Biochemist: The target is a protein-serine/threonine phosphatase from Bacillota.

Target sequence: MIVAALTDIGNVREKNEDYYYASEEKDLPLFIVADGMGGHNGGEVASKSAVEAIVDYFKKNYFKLQDKEISSIEGFIEKSIKYANKVVYSQACSECELTGMGTTLTLLFFAKNRFFVGHIGDSRAYLIRDNHIKQITEDHSFVEELVKMGKITHEEARVHPQKNIITRALGVDEDVKVDIFHDTVMPEDILLLCTDGLTNLVTDQQILDEFTKNEDINTSCVNLVNLAKANGGYDNITLIAVKEVTS

Starting minibinder: RRRRRRPPLYLKDPDDPDVRLVLVVVVFEDDDGGDLTVRLIYVFFDANGDLVREKEQVIDFPDRAR

Folding the sequences together gives this model.
């Protein structure tokens, strides 16, 4: 598998409140993006603490898991994210400067010839396969609820004035509901994790075109960041692309 | 006419440096004609957890079948 990861502060923000993890360990293919929120460094603390808590949880506990059936891996991912929620929530409660901090979290893990995705918020995971792009995750956002009610389209949601209202975040409450997705991975699949600094300014078709025209996924990631910045760069921009090669 | 509340939502990236958290209380009001009215109540808090301000916005979504 080939991995490209990139984070950029963007053109406008004074801090990068995104955080990511891209494993260099072949026996632990774990990838995470987080988009932190909360004033006065709360966003930076929340995103970093969440990601580090999950990585620590995986490194300490994954190889002790008695069975690695699909449902057991799903449960493990859910527990790791709920653990990170407790860590961030406790930090926010113990320090008044961190009151209200939270983060999105989108996790990708490979096991059993499958990809698994754990998700809270409006960061995204995409599958790129056979010259087609599909969003794996569903945004936990007010505008996505409006789409599901049939009141606006996905295209209208992307430019909606209330697009920044999210329905779930990690670390803001004692408990959190986690979405889990999984499917079979195939050779030449590209799994993309990204924060909304990319997707607010770059369409799904533009993402697909970039990965289609370049065999080097590192070049594709740099080009996508540059495109988001050329289109305004209003937010922090983070992405991880993982290309599956033949076994 | 039906009113529904959900747990508070979160506004990402408030543009006021004195604001640390914005909660959004959402009330959905459905009517028999398929129209939806959404009431958004933004509640702004500072670093001390003190209320800074409130703002209300009402958005109407008429039935798109016409």
């Amino acid at each position: 598998m080939i991995v490209a990861a990139l984070t950029d502060i963007g053109n406008v923000r004074e801090k990068n409140e995104d955080y990511y993890y891209a494993s260099e360990e072949k026996d632990l293919p774990l990838f995470i993006v987080a988009d932190g929120m909360g004033g006065h460094n709360g966003g930076e603390v929340a995103s970093k603490s969440a990601v580090e808590a999950i990585v620590d949880y995986f490194k300490k506990n994954y190889f002790k898991l008695q069975d690695k059936e699909i449902s057991s891996i799903e449960g493990f991912i859910e527990k790791s994210i709920k653990y990170a929620n407790k860590v961030v929530y406790s930090q926010a409660c113990s320090e008044c400067e961190l009151t209200g901090m939270g983060t999105t979290l989108t996790l990708l893990f490979f096991a059993k010839n499958r990809f698994f995705v754990g998700h809270i918020g409006d960061s995204r995971a995409y599958l790129i396969r056979d010259n087609h792009i599909k969003q794996i995750t569903e945004d936990h956002s007010f505008v996505e609820e409006l789409v599901k009610m049939g009141k606006i389209t996905h295209e209208e949601a992307r430019v909606h004035p209330q697009k920044n209202i999210i329905t779930r975040a990690l670390g803001v409450d004692e408990d959190v509901k986690v979405d889990i997705f999984h499917d079979t991975v195939m050779p030449e699949d590209i799994l993309l994790l990204c924060t909304d600094g990319l997707t607010n300014l770059v369409t799904d078709q533009q993402i697909l075109d970039e990965f289609t025209k370049n065999e080097d996924i590192n070049t594709s990631c740099v080009n996508l960041v540059n495109l988001a910045k050329a289109n305004g760069g209003y937010d922090n921009i983070t992405l991880i692309a993982v290309k599956e090669v033949t076994s | 006419r039906r009113r529904r509340r959900r747990p508070p939502l979160y506004l990402k990236d408030p543009d006021d440096p004195d604001v640390r958290l914005v909660l959004v209380v959402v009330v959905f009001e459905d009517d028999d004609g398929g129209d939806l009215t959404v009431r958004l109540i933004y509640v702004f808090f500072d670093a001390n957890g003190d209320l800074v301000r409130e703002k209300e916005q009402v958005i109407d979504f008429p039935d798109r079948a016409r």

Every structure and binding outcome here is computed, not measured.

In the first trial, is binding impaired by the binder replacements P14F and R20A?

Structural biologist: Not at all; it's predicted to be enhanced. In a binder loop, Pro14 has no lasting contact, whereas Phe14 lies against target Gly38 and Gly39. On binder strand 3, Ala20 gives up arginine's hydrogen bonds to target His40 and the Glu97 backbone, and only grazes the surface. Glycines leave backbone exposed for a ring to cover, which may explain the gain, but neither replacement is tested alone. Both enter the reference, the best design so far, on which each new trial builds.

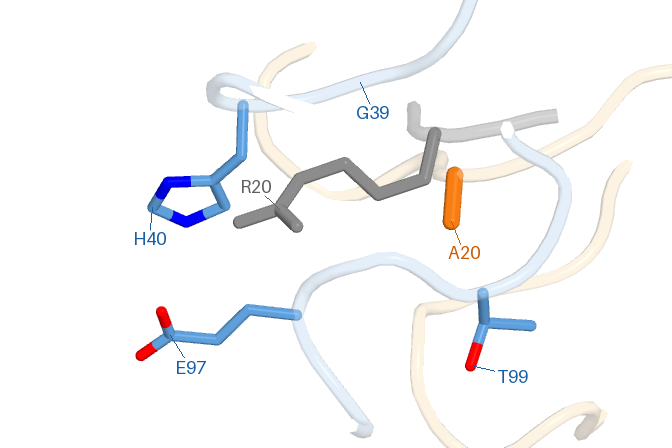
R20A near target Gly39, His40, Glu97 and Thr99, with the old side chain gray, the new one orange and target residues blue. Only one of the repeated predictions is pictured each time, with dashes for its possible hydrogen bonds; the description keeps to bonds found in a majority of the models.

Biochemist: In what direction, if any, would R6Y, K12H and F61H move binding?

Structural biologist: Sharply downward in the prediction, with no reliable placement of the binder. In the reference, binder Arg6 pairs with target Glu145, and binder Phe61 rests against target Leu146, Lys151 and Ile152. Binder Lys12 reaches from a loop to form salt bridges with target Asp35, Asp122 and Asp196. A shorter, mostly neutral histidine probably suits that acidic cluster poorly, though the other replacements may share the blame.

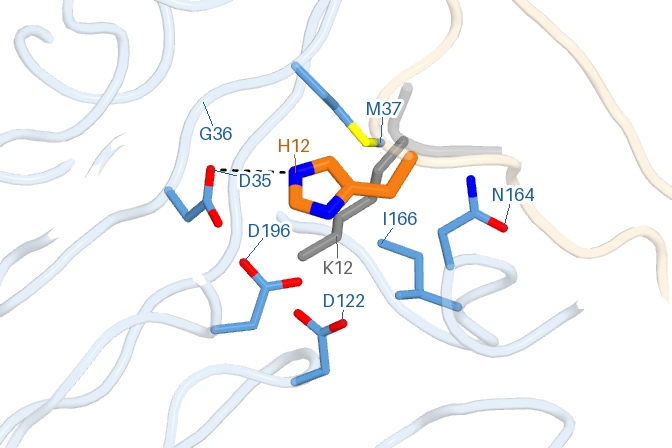
K12H with target residues including Asp35, Asp122 and Asp196.

Biochemist: Does L9M weaken or strengthen binding?

Structural biologist: It strengthens predicted binding and joins the reference. On binder strand 2, Met9 touches target Phe142, Ile165 and Thr167, just as leucine does. The contacts alone don't explain the gain, though a flexible, unbranched chain may fit this largely nonpolar patch more closely.

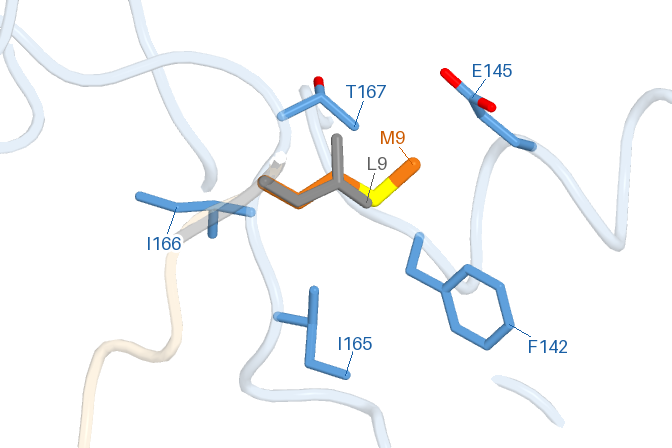
L9M beside target Phe142, Ile165 and Thr167.

Biochemist: Are Y10T, V38T and Y42F together expected to be affinity-enhancing or affinity-reducing?

Structural biologist: Expected to be strongly reducing, and no trustworthy bound arrangement emerges. In the reference, binder Tyr10 covers target Met37, Ile166, Thr167 and Val172 and hydrogen-bonds to Asp173. Binder Val38 meets target Phe142, and binder Tyr42 meets target Ile165. Threonine offers less surface at 10 and adds polarity at 38, while position 42 loses a hydroxyl. Poorer hydrophobic packing is plausible, but the effects can't be separated.

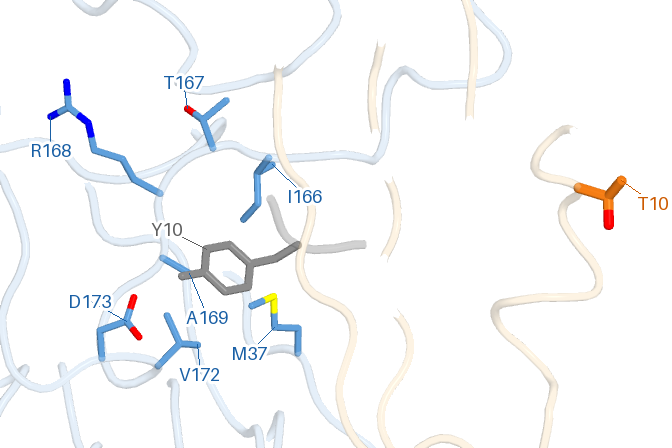
Y10T, laid onto the earlier design's pose, near target Met37, Ile166, Val172 and Asp173.

Biochemist: Is binding impaired by L11I, D13M and A20L?

Structural biologist: Yes, it's predicted to be severely impaired. Binder Leu11 sits against target Asn164, which Ile11 only brushes. Binder Met13 touches target Arg13 and Asp235 but lacks aspartate's salt bridge to that arginine. Binder Leu20 meets target Gly39, His40 and Glu97 instead of Thr99. Elsewhere, binder Tyr42 loses target Ile165, and binder Ala47 loses its hydrogen bond to target Thr99, suggesting that the combination disturbs how the binder sits.

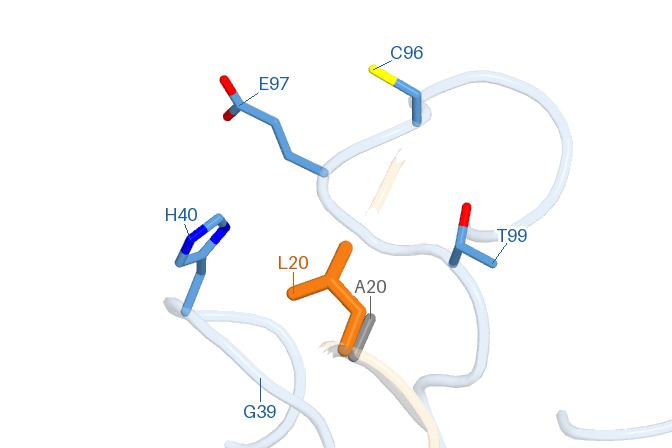
A20L among target Gly39, His40, Glu97 and Thr99.

Biochemist: In what direction, if any, would A47K move binding?

Structural biologist: No direction; predicted binding stays put, and so does the reference. This binder loop position keeps its backbone hydrogen bond to target Thr99, which needs no particular side chain. Its contact with target Cys96 disappears, as does a hydrogen bond from binder Arg64 to target Lys151, at no evident cost.

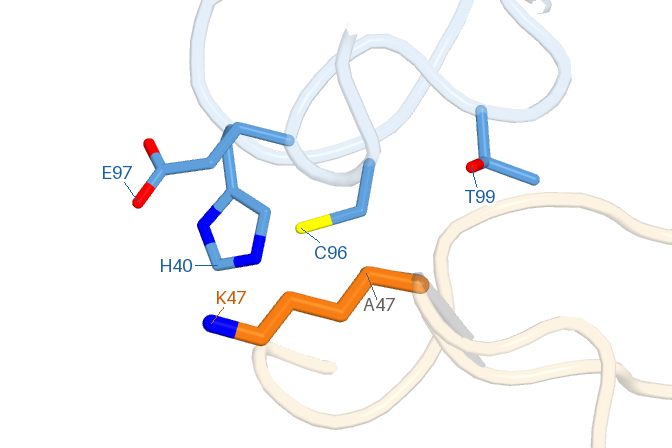
A47K near target His40, Cys96, Glu97 and Thr99.

Biochemist: Do Y10W, D13Y and L21M weaken or strengthen binding?

Structural biologist: Neither; modelled binding is steady, and they aren't kept. Binder Trp10 retains the backbone hydrogen bond with target Ile166 and most of tyrosine's packing, but not the bond to target Asp173. Binder Tyr13 leans on target Arg13 in place of a salt bridge, and binder Met21 meets target Gly100 as leucine does. Either the lost bonds matter little or the changes offset one another.

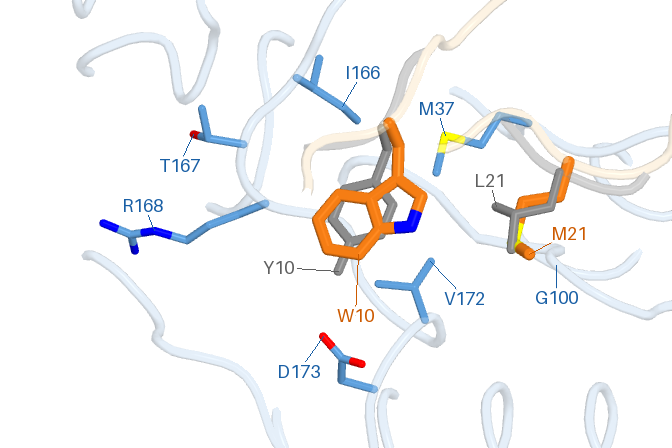
Y10W and L21M with target Met37, Gly100, Ile166 and Asp173.

Biochemist: Are D13R, L21F and F61Y expected to enhance or reduce affinity?

Structural biologist: Expected to enhance it, and all three enter the reference. Binder Asp13 pairs with target Arg13 but lies near the negative target Asp235. Arginine reverses this: it sits against the like-charged target Arg13, but forms salt bridges with target Asp35 and Asp235 and a hydrogen bond to the Gly36 backbone. Binder Phe21 spreads over target Thr99 as well as Gly100. Binder Tyr61 keeps phenylalanine's packing and adds a hydrogen bond to target His160. A better charge match is a plausible reason, but any of them could contribute.

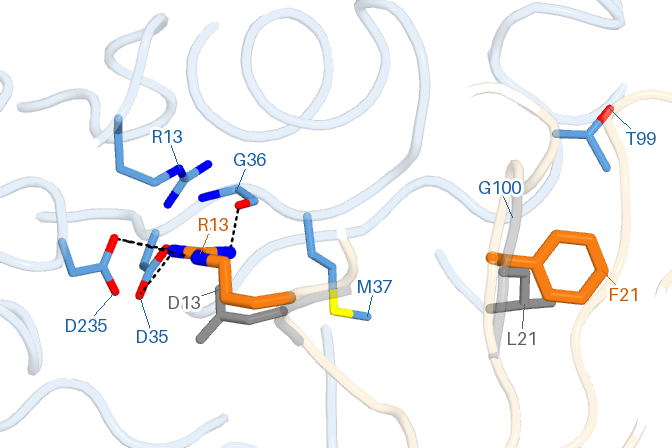
D13R and L21F with target Arg13, Asp35, Thr99, Gly100 and Asp235.

Biochemist: On this reference, is binding impaired by A47K?

Structural biologist: No, it's preserved in the prediction. This time binder Lys47 keeps both the contact with target Cys96 and the backbone hydrogen bond to target Thr99. Its charge finds no partner, which may be why it adds nothing. Alanine stays.

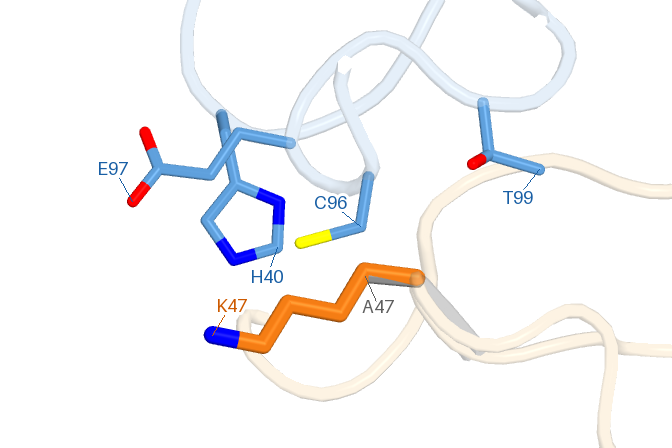
A47K beside target Cys96 and Thr99.

Biochemist: In what direction, if any, would Y10R move binding?

Structural biologist: None; computed binding holds level, and tyrosine stays. Binder Arg10 still lies along target Met37 and Val172 and keeps the backbone pairing with Ile166. It loses packing against target Ile166 and Thr167, and trades the hydrogen bond to Asp173 for one to the Gly100 backbone. Arginine's long hydrocarbon stem probably stands in for part of the ring.

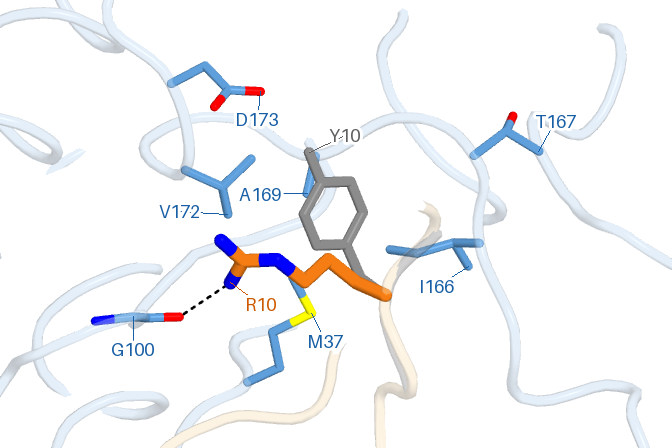
Y10R among target Met37, Gly100, Val172 and Asp173.

Biochemist: Does Y10R combined with A65N weaken or strengthen binding?

Structural biologist: Neither; it's predicted to be steady, so the reference stands. Binder Arg10 behaves as it does alone, and binder loop position 65 makes no persistent contact as alanine or asparagine. Binder Ile59 slips off target Gln162 without apparent penalty.

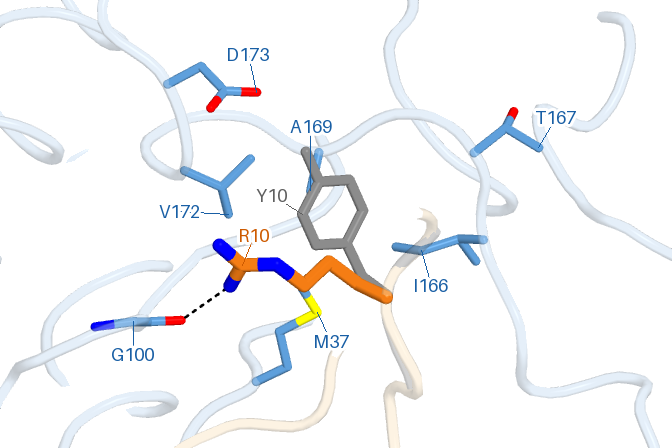
Y10R with target Met37, Gly100, Ile166 and Val172.

Biochemist: Is I59L expected to be affinity-enhancing or affinity-reducing?

Structural biologist: Expected to be neither, and it isn't kept. On binder strand 5, Ile59 touches target Gln162, whereas Leu59 touches target Phe142. Moving the side chain's branch seems to exchange one contact for another of similar worth.

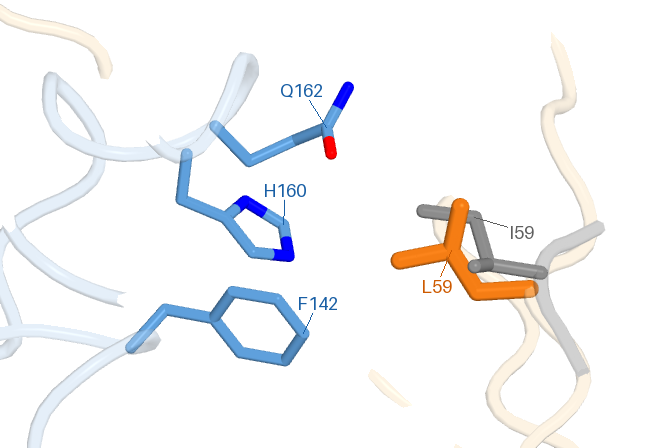
I59L near target Phe142, His160 and Gln162.

Biochemist: Is binding impaired by R39T?

Structural biologist: No, modelled binding is preserved. On binder strand 4, neither Arg39 nor Thr39 consistently reaches the target, so the charge there probably matters little to the interface. The contact between binder Ile59 and target Gln162 again drops away. The reference is unchanged.

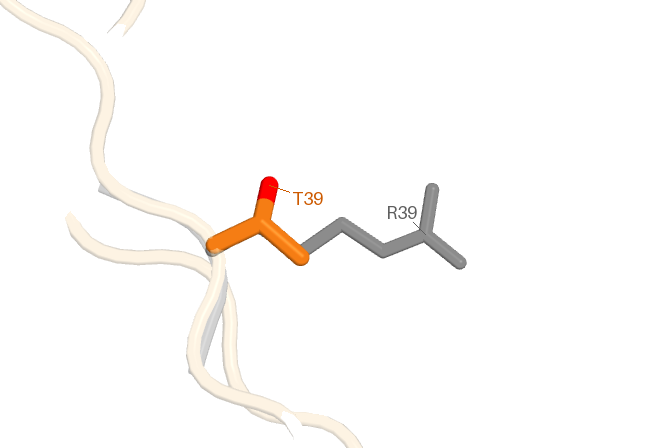
R39T, with no target residue close enough to be drawn.

Biochemist: In what direction, if any, would M9R move binding?

Structural biologist: Downward, by prediction, so methionine stays. Binder Arg9 gains a salt bridge with target Glu145 and still touches Ile165 and Thr167, but loses Phe142. Binder Lys12 also loses contact with target Met37. Leucine and methionine both reach that phenylalanine, so the ion pair apparently fails to repay the lost nonpolar packing.

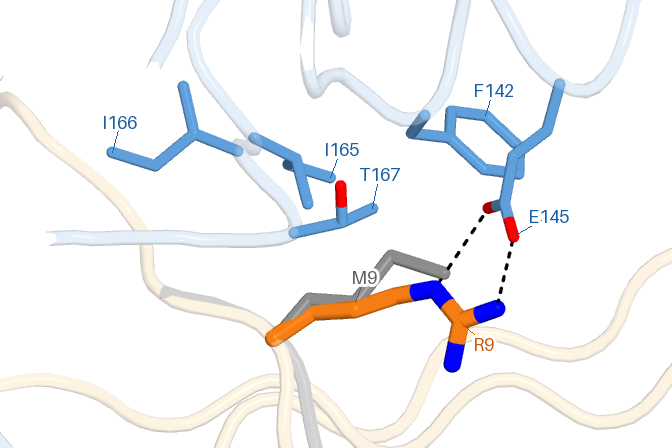
M9R beside target Phe142, Glu145, Ile165 and Thr167.

Biochemist: Does L36A weaken or strengthen binding?

Structural biologist: It weakens predicted binding and is dropped. On binder strand 4, Leu36 nestles against target Met149 and Lys151, while alanine only skims Lys151. The likely cost is hydrophobic contact that a lone methyl group is too short to make.

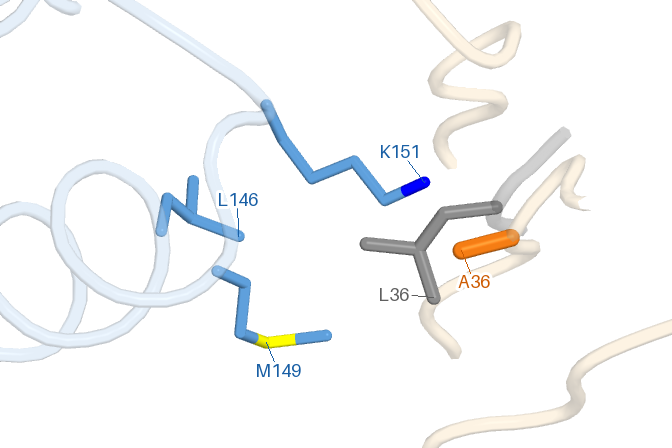
L36A near target Leu146, Met149 and Lys151.

Biochemist: Is D35E expected to enhance or reduce affinity?

Structural biologist: Expected to do neither, so aspartate stays. Binder Asp35, on strand 4, has only a glancing contact with target Lys151, and the longer Glu35 finds no stable partner. Neither forms a salt bridge, so a nearby opposite charge is no guarantee of one.

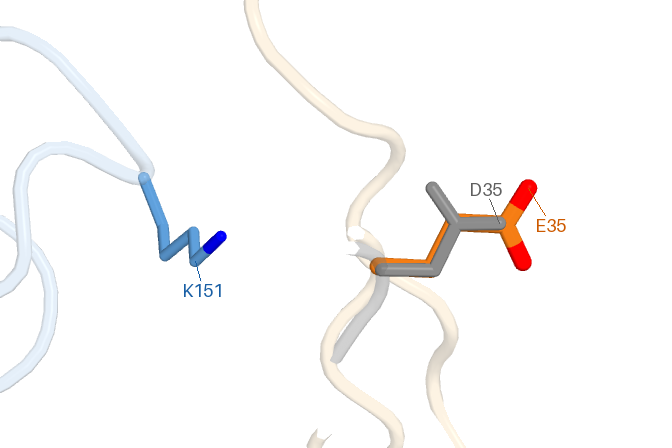
D35E on the binder, near target Lys151.

Biochemist: Which design comes out best overall?

Structural biologist: The one carrying L9M, D13R, P14F, R20A, L21F and F61Y. It is predicted to bind far better than the start, and its interface is modelled with confidence.

Its sequence: RRRRRRPPMYLKRFDDPDVAFVLVVVVFEDDDGGDLTVRLIYVFFDANGDLVREKEQVIDYPDRAR

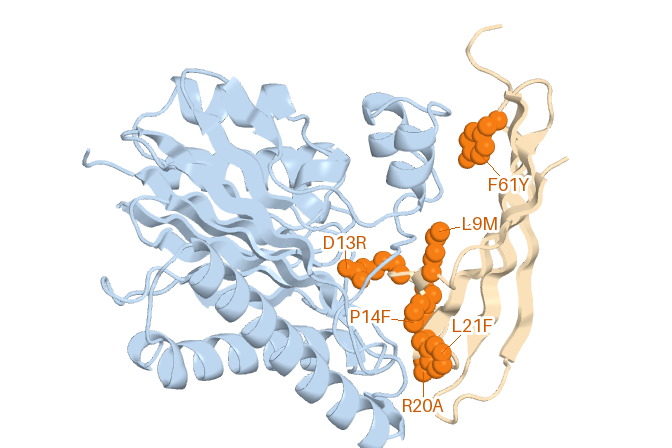
The whole final complex, with the target pale blue, the binder pale orange and side chains that differ from the start as orange spheres.

Biochemist: What does this target want from a binder?

Structural biologist: The predictions favor a strand and loop that pair with the target backbone at Ile166 and Asn164, and present long, positive side chains at binder positions 12 and 13 to the target's clustered aspartates. They also favor aromatic rings at binder 14 and 21 over the target's glycine-containing loops, alanine at 20, and tyrosine at 61 beside target His160. Those side-chain preferences all come from combined replacements.

The cleanest evidence is for hydrophobic contact: methionine at binder 9 against target Phe142, and leucine at binder 36 against target Met149. Binder Val26, Phe28, Val38 and Leu40 also gather around target Phe142. Binder position 10 accepts tyrosine or arginine, and tryptophan in combination, all long enough to reach target Met37 and Val172.

The predictions argue against arginine at binder 9 or alanine at 36. Less certainly, they warn against histidine at 12, threonine at 10 or 38, and isoleucine at 11 combined with methionine at 13 and leucine at 20. The replacements tried at binder 35, 39, 47, 59 and 65 offer no predicted gain.